Swaps in an antibody Fv against small nuclear ribonucleoprotein G

The target is small nuclear ribonucleoprotein G from Dikarya: MSKAAAPDLKKYLDKQVFVQLNGSRKVYGVLRGYDIFLNIVVEDAYEEKSTGEKAPIGSAAIRGNSVIMIEALDKIA

The starting Fv, with heavy (HC) and light (LC) chains each numbered sequentially: VH: QVQLQESGPGLVKPSQTLSLTCSFSGFSLSTSFVYAGWIRQPSGKGLEWLAHIALFDEKVYNPSLKSRLTISKDTSKNQVSLKITSVTAADTAVYFCARYKMSHPGLDSWGQGTLVTVSS VL: DIQMTQSTSSLSASVGDRVTITCRASQSVSEFFNWYQQKPGKAVKLLIYWADSLHSGVPSRFSGSGSGTDYTLTISSLQQEDFATYFCQQDYTGLLTFGQGTKLEIK

Predicted complex (target, then binder):
């Protein structure tokens, strides 16, 4: 289990990201902010439930200590 | 319009506790993704950062002052407060609050500052 | 702690001049480096963040550059309202430190 350092998160700003959280929770959204505690803000976000349901959550702040992994998503038009 | 306003006692006697409050308008601490902090400036001197309080109440203090500082946030009042214990003449300064947006670094909005004088 | 050094405490210049102000960090701050303007009786203003990104509402005559430990603020054509004190600041570690300031005075 590892987290990116704050400088590493700059490259993810304004990118579509996948965020793996504690408890096997999954969030997709656009990374709009982070701080030195690696708390993050995502917009246009949804949570993927274990059932496969995509639940819109809008804008959300996520505690840094809940984030297992952040991955930039490659989007091809 | 974003505004930050410091409120403080003006004059504090040595050994007392200095209490400062920053009131925010034009945005909400409870719904905005920001955090806030305190900076001071002794007369004719540079800027010294004191503390930040982040989105989930994470607190960071200047290590040189660590044992004397307490920062807190009251989102229902849209306020951030700072206490400095056991003040001396070295604590005489203009005290600023400022905010930090999570979208980029830098203290993007500052209050006008409030002068606090520590004197017998 | 990361020390921020502005080697020039005071600088004299005329309207229209190109001015550069320098700041050195005691270790690399990976462009987590900001510039501020302070005038007496006014709120401090953020000018530049991430070393070279111009903050909203700041005139384009201001620019920042640098990387690692060495950073500069440039004013391409000095205006009357630019006479002020300028502070550099880092927030790479989350423990914010400021340079001591460079006062820009009219010649």
């Amino acid at each position: 289990m590892s987290k990116a350092a704050a400088p590493d998160l700059k490259k993810y700003l304004d990118k579509q990201v996948f965020v793996q959280l504690n408890g096997s929770r999954k969030v997709y959204g656009v990374l709009r902010g982070y701080d030195i505690f690696l708390n993050i803000v995502v917009e246009d976000a949804y949570e993927e439930k274990s059932t496969g349901e995509k639940a819109p959550i809008g804008s959300a702040a996520i505690r840094g200590n809940s984030v297992i992994m952040i991955e930039a998503l490659d989007k091809i038009a | 319009q974003v505004q930050l306003q410091e409120s403080g006692p003006g004059l504090v006697k040595p050994s007392q506790t200095l209490s400062l409050t920053c009131s925010f308008s034009g945005f909400s601490l409870s719904t905005s993704f920001v955090y806030a902090g305190w900076i001071r400036q002794p007369s004719g001197k540079g800027l010294e950062w004191l503390a930040h309080i982040a989105l989930f109440d994470e607190k960071v203090y200047n290590p040189s002052l660590k044992s004397r500082l307490t920062i807190s946030k009251d989102t229902s009042k849209n306020q951030v407060s700072l206490k400095i214990t056991s003040v001396t003449a070295a604590d005489t300064a203009v005290y600023f609050c400022a905010r930090y947006k999570m979208s980029h670094p830098g203290l993007d909005s500052w209050g006008q500052g409030t002068l606090v004088t520590v004197s017998s | 702690d990361i020390q921020m050094t502005q080697s020039t405490s005071s600088l004299s210049a005329s309207v229209g001049d190109r001015v550069t102000i320098t700041c050195r960090a005691s270790q690399s701050v990976s462009e987590f480096f900001n510039w501020y303007q302070q005038k007496p009786g006014k709120a401090v203003k953020l000018l530049i963040y991430w070393a070279d990104s111009l903050h909203s509402g700041v005139p384009s005559r201001f620019s920042g550059s640098g990387s690692g430990t060495d950073y500069t603020l440039t004013i391409s054509s000095l205006q009357q309202e630019d006479f002020a004190t300028y502070f550099c600041q880092q927030d790479y570690t989350g423990l914010l430190t400021f340079g001591q300031g460079t006062k820009l005075e009219i010649k």

All structures and effects here come from comparing computed models of the complex, and none is measured.

Trial 1 is HC F33W + M102A. HC Phe33 rests on target Val41 and Ser59 through Ala61. HC Met102 lies across target Gly33 through Asp35 and Asn39 through Val41, with a backbone hydrogen bond to target Tyr34. The result is a large predicted loss. The variant cannot be placed reliably on the target, so crowding by tryptophan and lost methionine packing both remain possible causes.

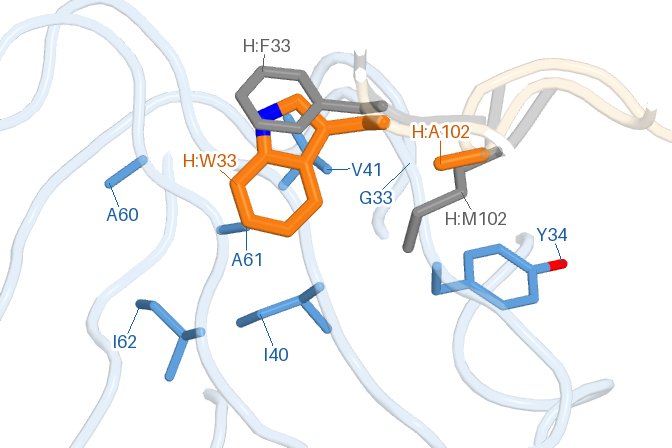
HC F33W + M102A, overlaid on the parent's pose near target Tyr34, Val41 and Ala61, with old side chains gray, new ones orange and target residues blue. Here and below, any dashes link polar atoms that lie close in one sampled model; the text counts only contacts that most of the models share.

Trial 2 makes HC F33R alone, replacing the ring that lies on target Val41 and Ser59 through Ala61. Predicted affinity falls sharply. No dependable binding geometry emerges, and in this background a flexible, charged side chain may be a poor substitute on a mostly nonpolar patch.

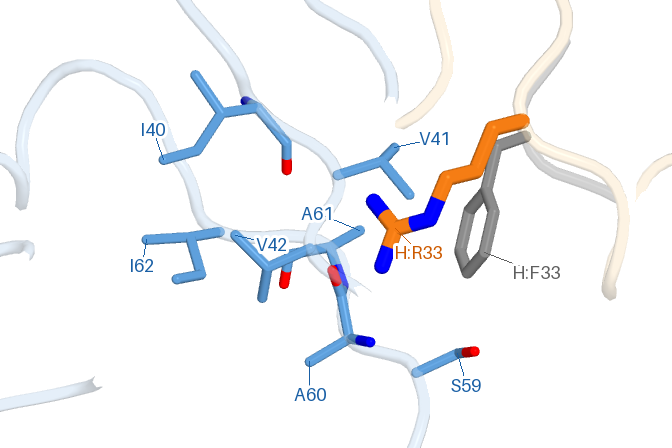
HC F33R, overlaid on the parent's pose near target Val41, Ser59 and Ala61.

Trial 3 is HC A54L + F56L. HC Ala54 touches target Phe37, while HC Phe56 covers target Asn39 and Ala61 through Arg63. The pair underperforms badly in silico, and its placement is uncertain. Extra bulk at HC 54, the missing ring at HC 56, or both could be responsible.

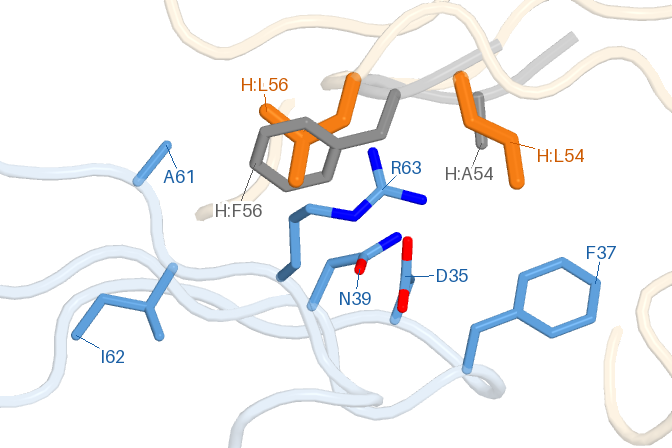
HC A54L + F56L with target Phe37, Asn39, Ala61 and Arg63.

Trial 4 combines HC F33R + Y35D. HC Phe33 contacts target Val41 and Ser59 through Ala61, and HC Tyr35 leans on target Asp35. The modelled interaction gets stronger, and this variant becomes the parent. HC Arg33 keeps contact with target Val41 and hydrogen bonds to target Ser59, while HC His52 now reaches target Ile36. HC Asp35 sits against target Asp35, a pairing of like charges that would normally be unfavorable. Since F33R alone is a large predicted loss, its effect appears to depend on Y35D. Perhaps the arginine offsets the added negative charge, but the contacts do not settle this.

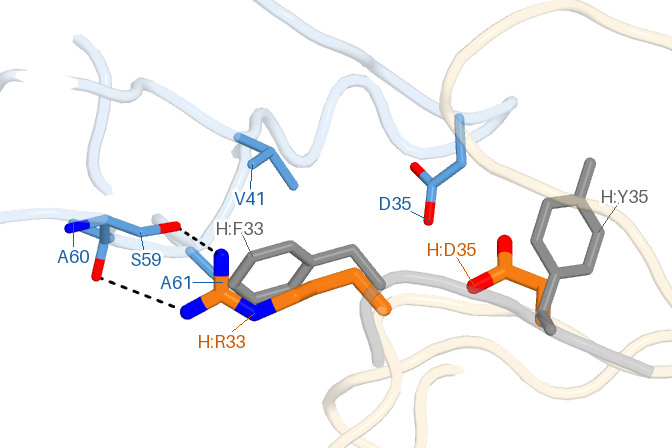
HC F33R + Y35D with target Asp35, Val41 and Ser59.

Trial 5, HC E58G, removes a glutamate that lies against target Phe37 and hydrogen bonds to target Asn39. The predicted effect is negative. The new arrangement is too uncertain to read, though glycine presumably cannot replace the side chain's packing or polar contact.

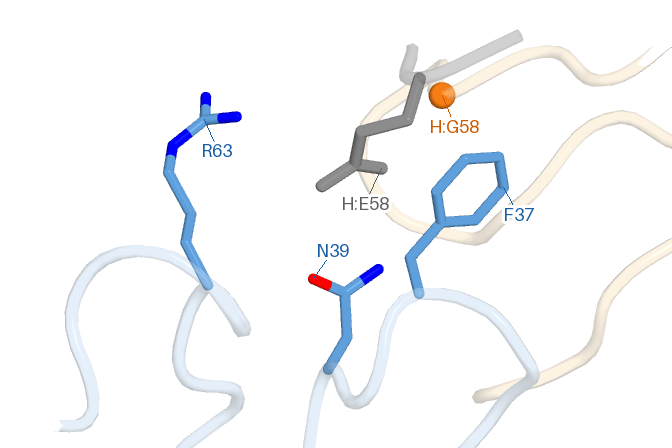
HC E58G with target Phe37, Asn39 and Arg63.

Trial 6 is HC M102G, at the CDR-H3 residue spanning the target strands that carry Tyr34 and Ile40. The modelled interaction gets much weaker, with no trustworthy placement. Glycine could in principle keep the backbone hydrogen bond, so lost side-chain packing or a floppier loop is the likelier cause.

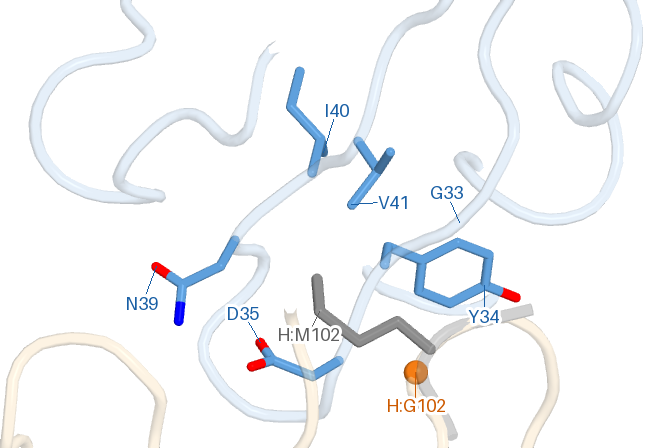
HC M102G, overlaid on the parent's pose near target Tyr34, Ile40 and Val41.

Trial 7 makes HC V60A, shortening a valine that touches target Phe37. Predicted affinity rises, and the swap joins the parent. HC Ala60 still reaches that ring, and LC Phe32 gains contact with target Lys10. The smaller side chain may let the Fv settle more comfortably against the target.

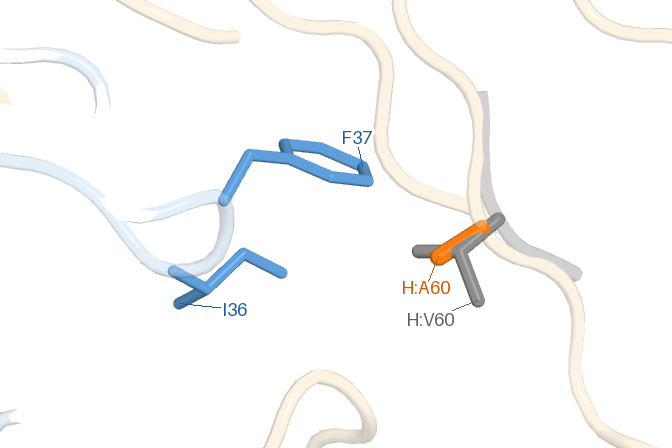
HC V60A with target Ile36 and Phe37.

Trial 8 is LC F32Y, where the phenylalanine meets target Ala6, Pro7 and Lys10 on the helix, as well as target Tyr34. The predicted effect is about neutral, so the parent keeps LC Phe32. The tyrosine hydrogen bonds to target Tyr34 and the backbone of target Pro7, but no longer touches target Ala6 or Lys10. The polar gains and packing losses may cancel.

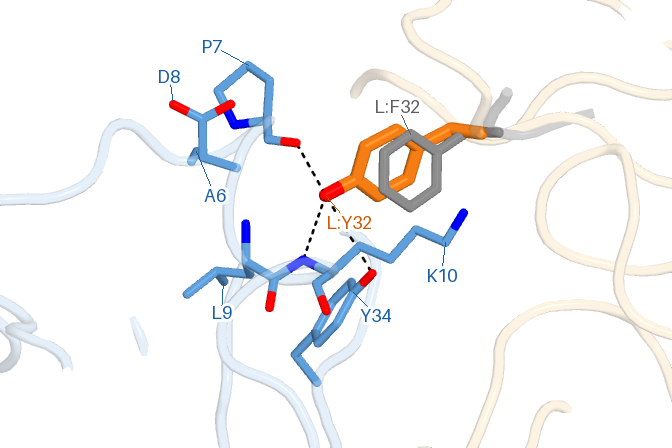
LC F32Y with target Ala6, Pro7, Lys10 and Tyr34.

Trial 9, HC A54G, removes a methyl group that contacts target Phe37. The variant outperforms the parent in silico and replaces it. HC Gly54 only grazes the ring, but HC His52 now packs against it, while HC Phe56 loses a backbone hydrogen bond to target Arg63. The extra room plausibly lets target Phe37 fit better against CDR-H2.

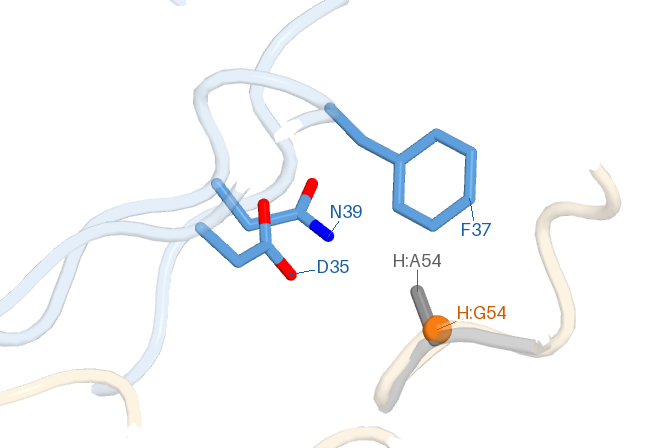
HC A54G with target Asp35, Phe37 and Asn39.

Trial 10 pairs HC E58T + LC W50D. HC Glu58 touches target Phe37 and hydrogen bonds to target Asn39, and LC Trp50 covers target Lys10, Leu13 and Tyr34. Predicted affinity falls steeply. HC Thr58 keeps the ring contact without the hydrogen bond, LC Asp50 touches only target Lys10, and HC Tyr100 loses contact with target Asp35. Either swap could account for the drop.

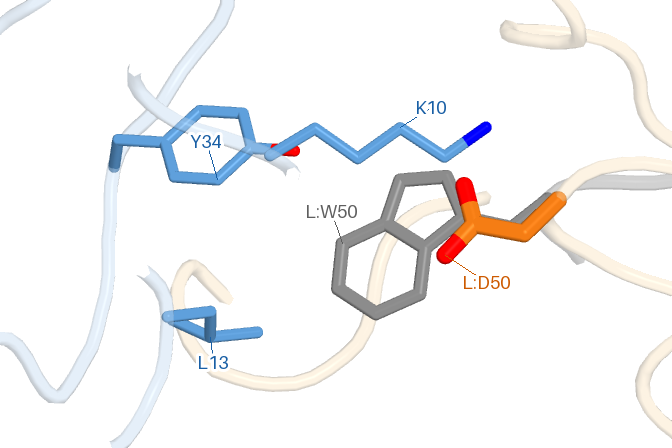
LC W50D with target Lys10, Leu13 and Tyr34.

Trial 11 makes HC E58T alone, changing only the glutamate beside target Phe37 and Asn39. This is also a large predicted loss. The threonine still touches target Phe37 but makes no hydrogen bond to target Asn39, probably because it is too short. HC Leu55 gains a backbone hydrogen bond to that asparagine, and LC Phe32 loses contact with target Lys10. Because E58T suffices for a large drop, the effect of LC W50D remains unknown.

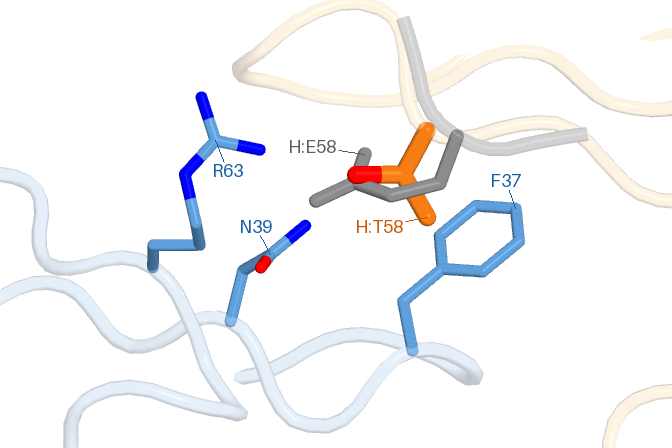
HC E58T with target Phe37, Asn39 and Arg63.

Trial 12 is HC H52Y + F56E. HC His52 sits on target Ile36 and Phe37, and HC Phe56 on target Asn39 and Ala61 through Arg63. The predicted effect is strongly negative, and the complex has no reliable geometry. Tyrosine may crowd the target loop, or glutamate may fail to replace the aromatic surface.

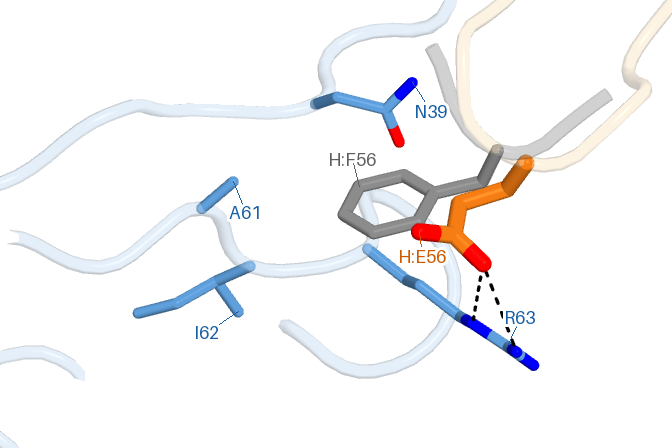
HC F56E with target Asn39, Ala61, Ile62 and Arg63.

Trial 13 makes HC R33M + F56T. HC Arg33 touches target Val41 and Ala61 and hydrogen bonds to target Ser59, while HC Phe56 spans target Asn39 and Ala61 through Arg63. The modelled interaction gets far weaker. HC Met33 contacts target Arg32 and Val41 with no hydrogen bond. HC Thr56 hydrogen bonds to target Asn39 and has a backbone hydrogen bond with target Arg63, but leaves target Ala61 and Ile62. LC Glu31 also loses its salt bridge to target Lys10. The new bonds seem not to repay these losses, though neither swap can be singled out.

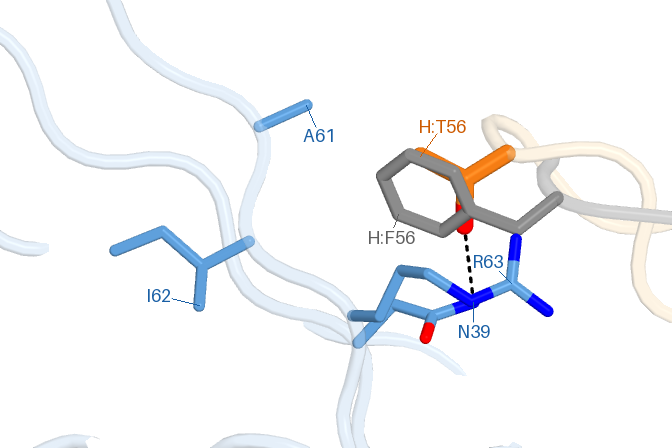
HC F56T with target Asn39, Ala61, Ile62 and Arg63.

Trial 14, HC H52V + F56D, replaces the histidine on target Ile36 and Phe37 and the ring on target Asn39 and Ala61 through Arg63. It underperforms in silico by a wide margin. HC Val52 keeps the histidine's contacts, and HC Asp35 picks up target Phe37. HC Asp56 forms a salt bridge with target Arg63 but gives up the rest of its patch. That suggests charge pairing cannot replace the ring's coverage, although H52V may contribute.

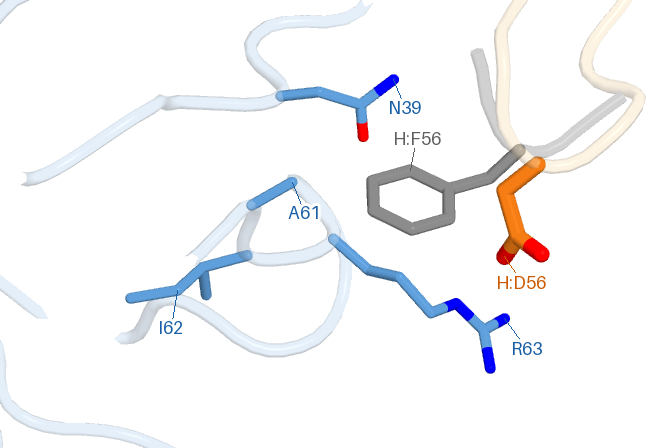
HC F56D with target Asn39, Ala61, Ile62 and Arg63.

Trial 15 is HC E58V, again at the glutamate that touches target Phe37 and bonds to target Asn39. Predicted affinity falls. Valine retains only the ring contact. None of the replacements tried here has glutamate's long polar reach, which likely explains their shared direction, but the contacts do not clearly show why threonine fares worst.

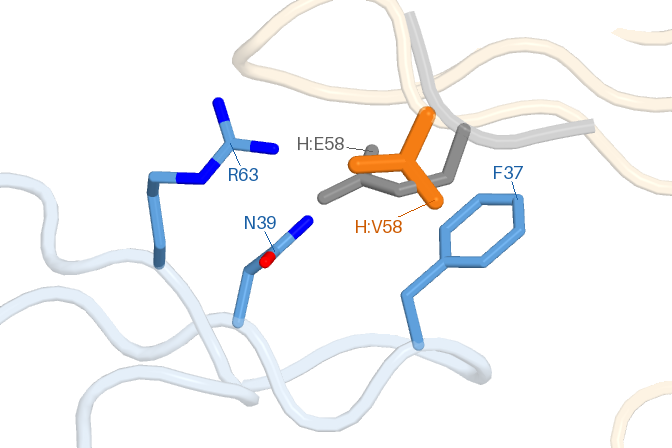
HC E58V with target Phe37, Asn39 and Arg63.

The best design overall carries HC F33R + Y35D + A54G + V60A. It shows a large predicted gain over the start, with an interface modelled at moderate confidence.

Its sequence is: VH: QVQLQESGPGLVKPSQTLSLTCSFSGFSLSTSRVDAGWIRQPSGKGLEWLAHIGLFDEKAYNPSLKSRLTISKDTSKNQVSLKITSVTAADTAVYFCARYKMSHPGLDSWGQGTLVTVSS VL: DIQMTQSTSSLSASVGDRVTITCRASQSVSEFFNWYQQKPGKAVKLLIYWADSLHSGVPSRFSGSGSGTDYTLTISSLQQEDFATYFCQQDYTGLLTFGQGTKLEIK

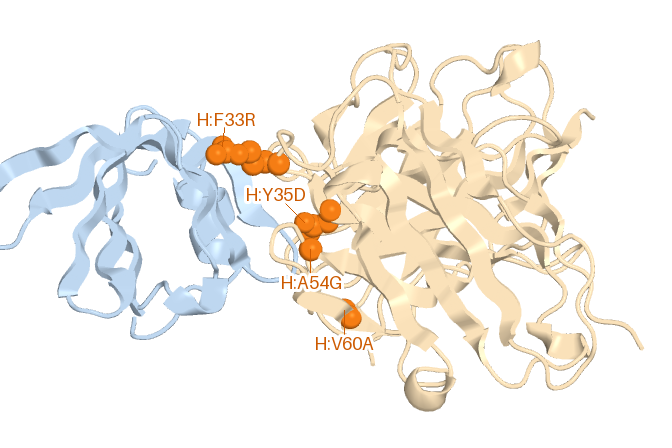
The whole final complex, with the target pale blue, the binder pale orange and side chains that differ from the start as orange spheres.

Against this target, the predictions favor broad packing on the strands and neighboring loops. That means a long nonpolar side chain like HC Met102 between target Tyr34 and Val41, and probably an aromatic ring at HC 56 over target Ala61 through Arg63, although that position only changes in pairs. Around target Phe37 they favor small residues, HC Gly54 and Ala60, alongside HC His52 and an HC Glu58 long enough to hydrogen bond to target Asn39. HC Arg33, bonded to target Ser59, is favored when HC Asp35 accompanies it. On the target's helix, the modelled contacts come from aromatic LC Phe32, Trp50 and Tyr92 plus the LC Glu31 salt bridge, and tyrosine does about as well at LC 32.

The predictions argue against truncating HC Met102, shortening HC Glu58, introducing HC Arg33 alone or, less certainly, trading the HC Phe56 ring for a smaller or charged side chain, even one that adds a hydrogen bond or salt bridge.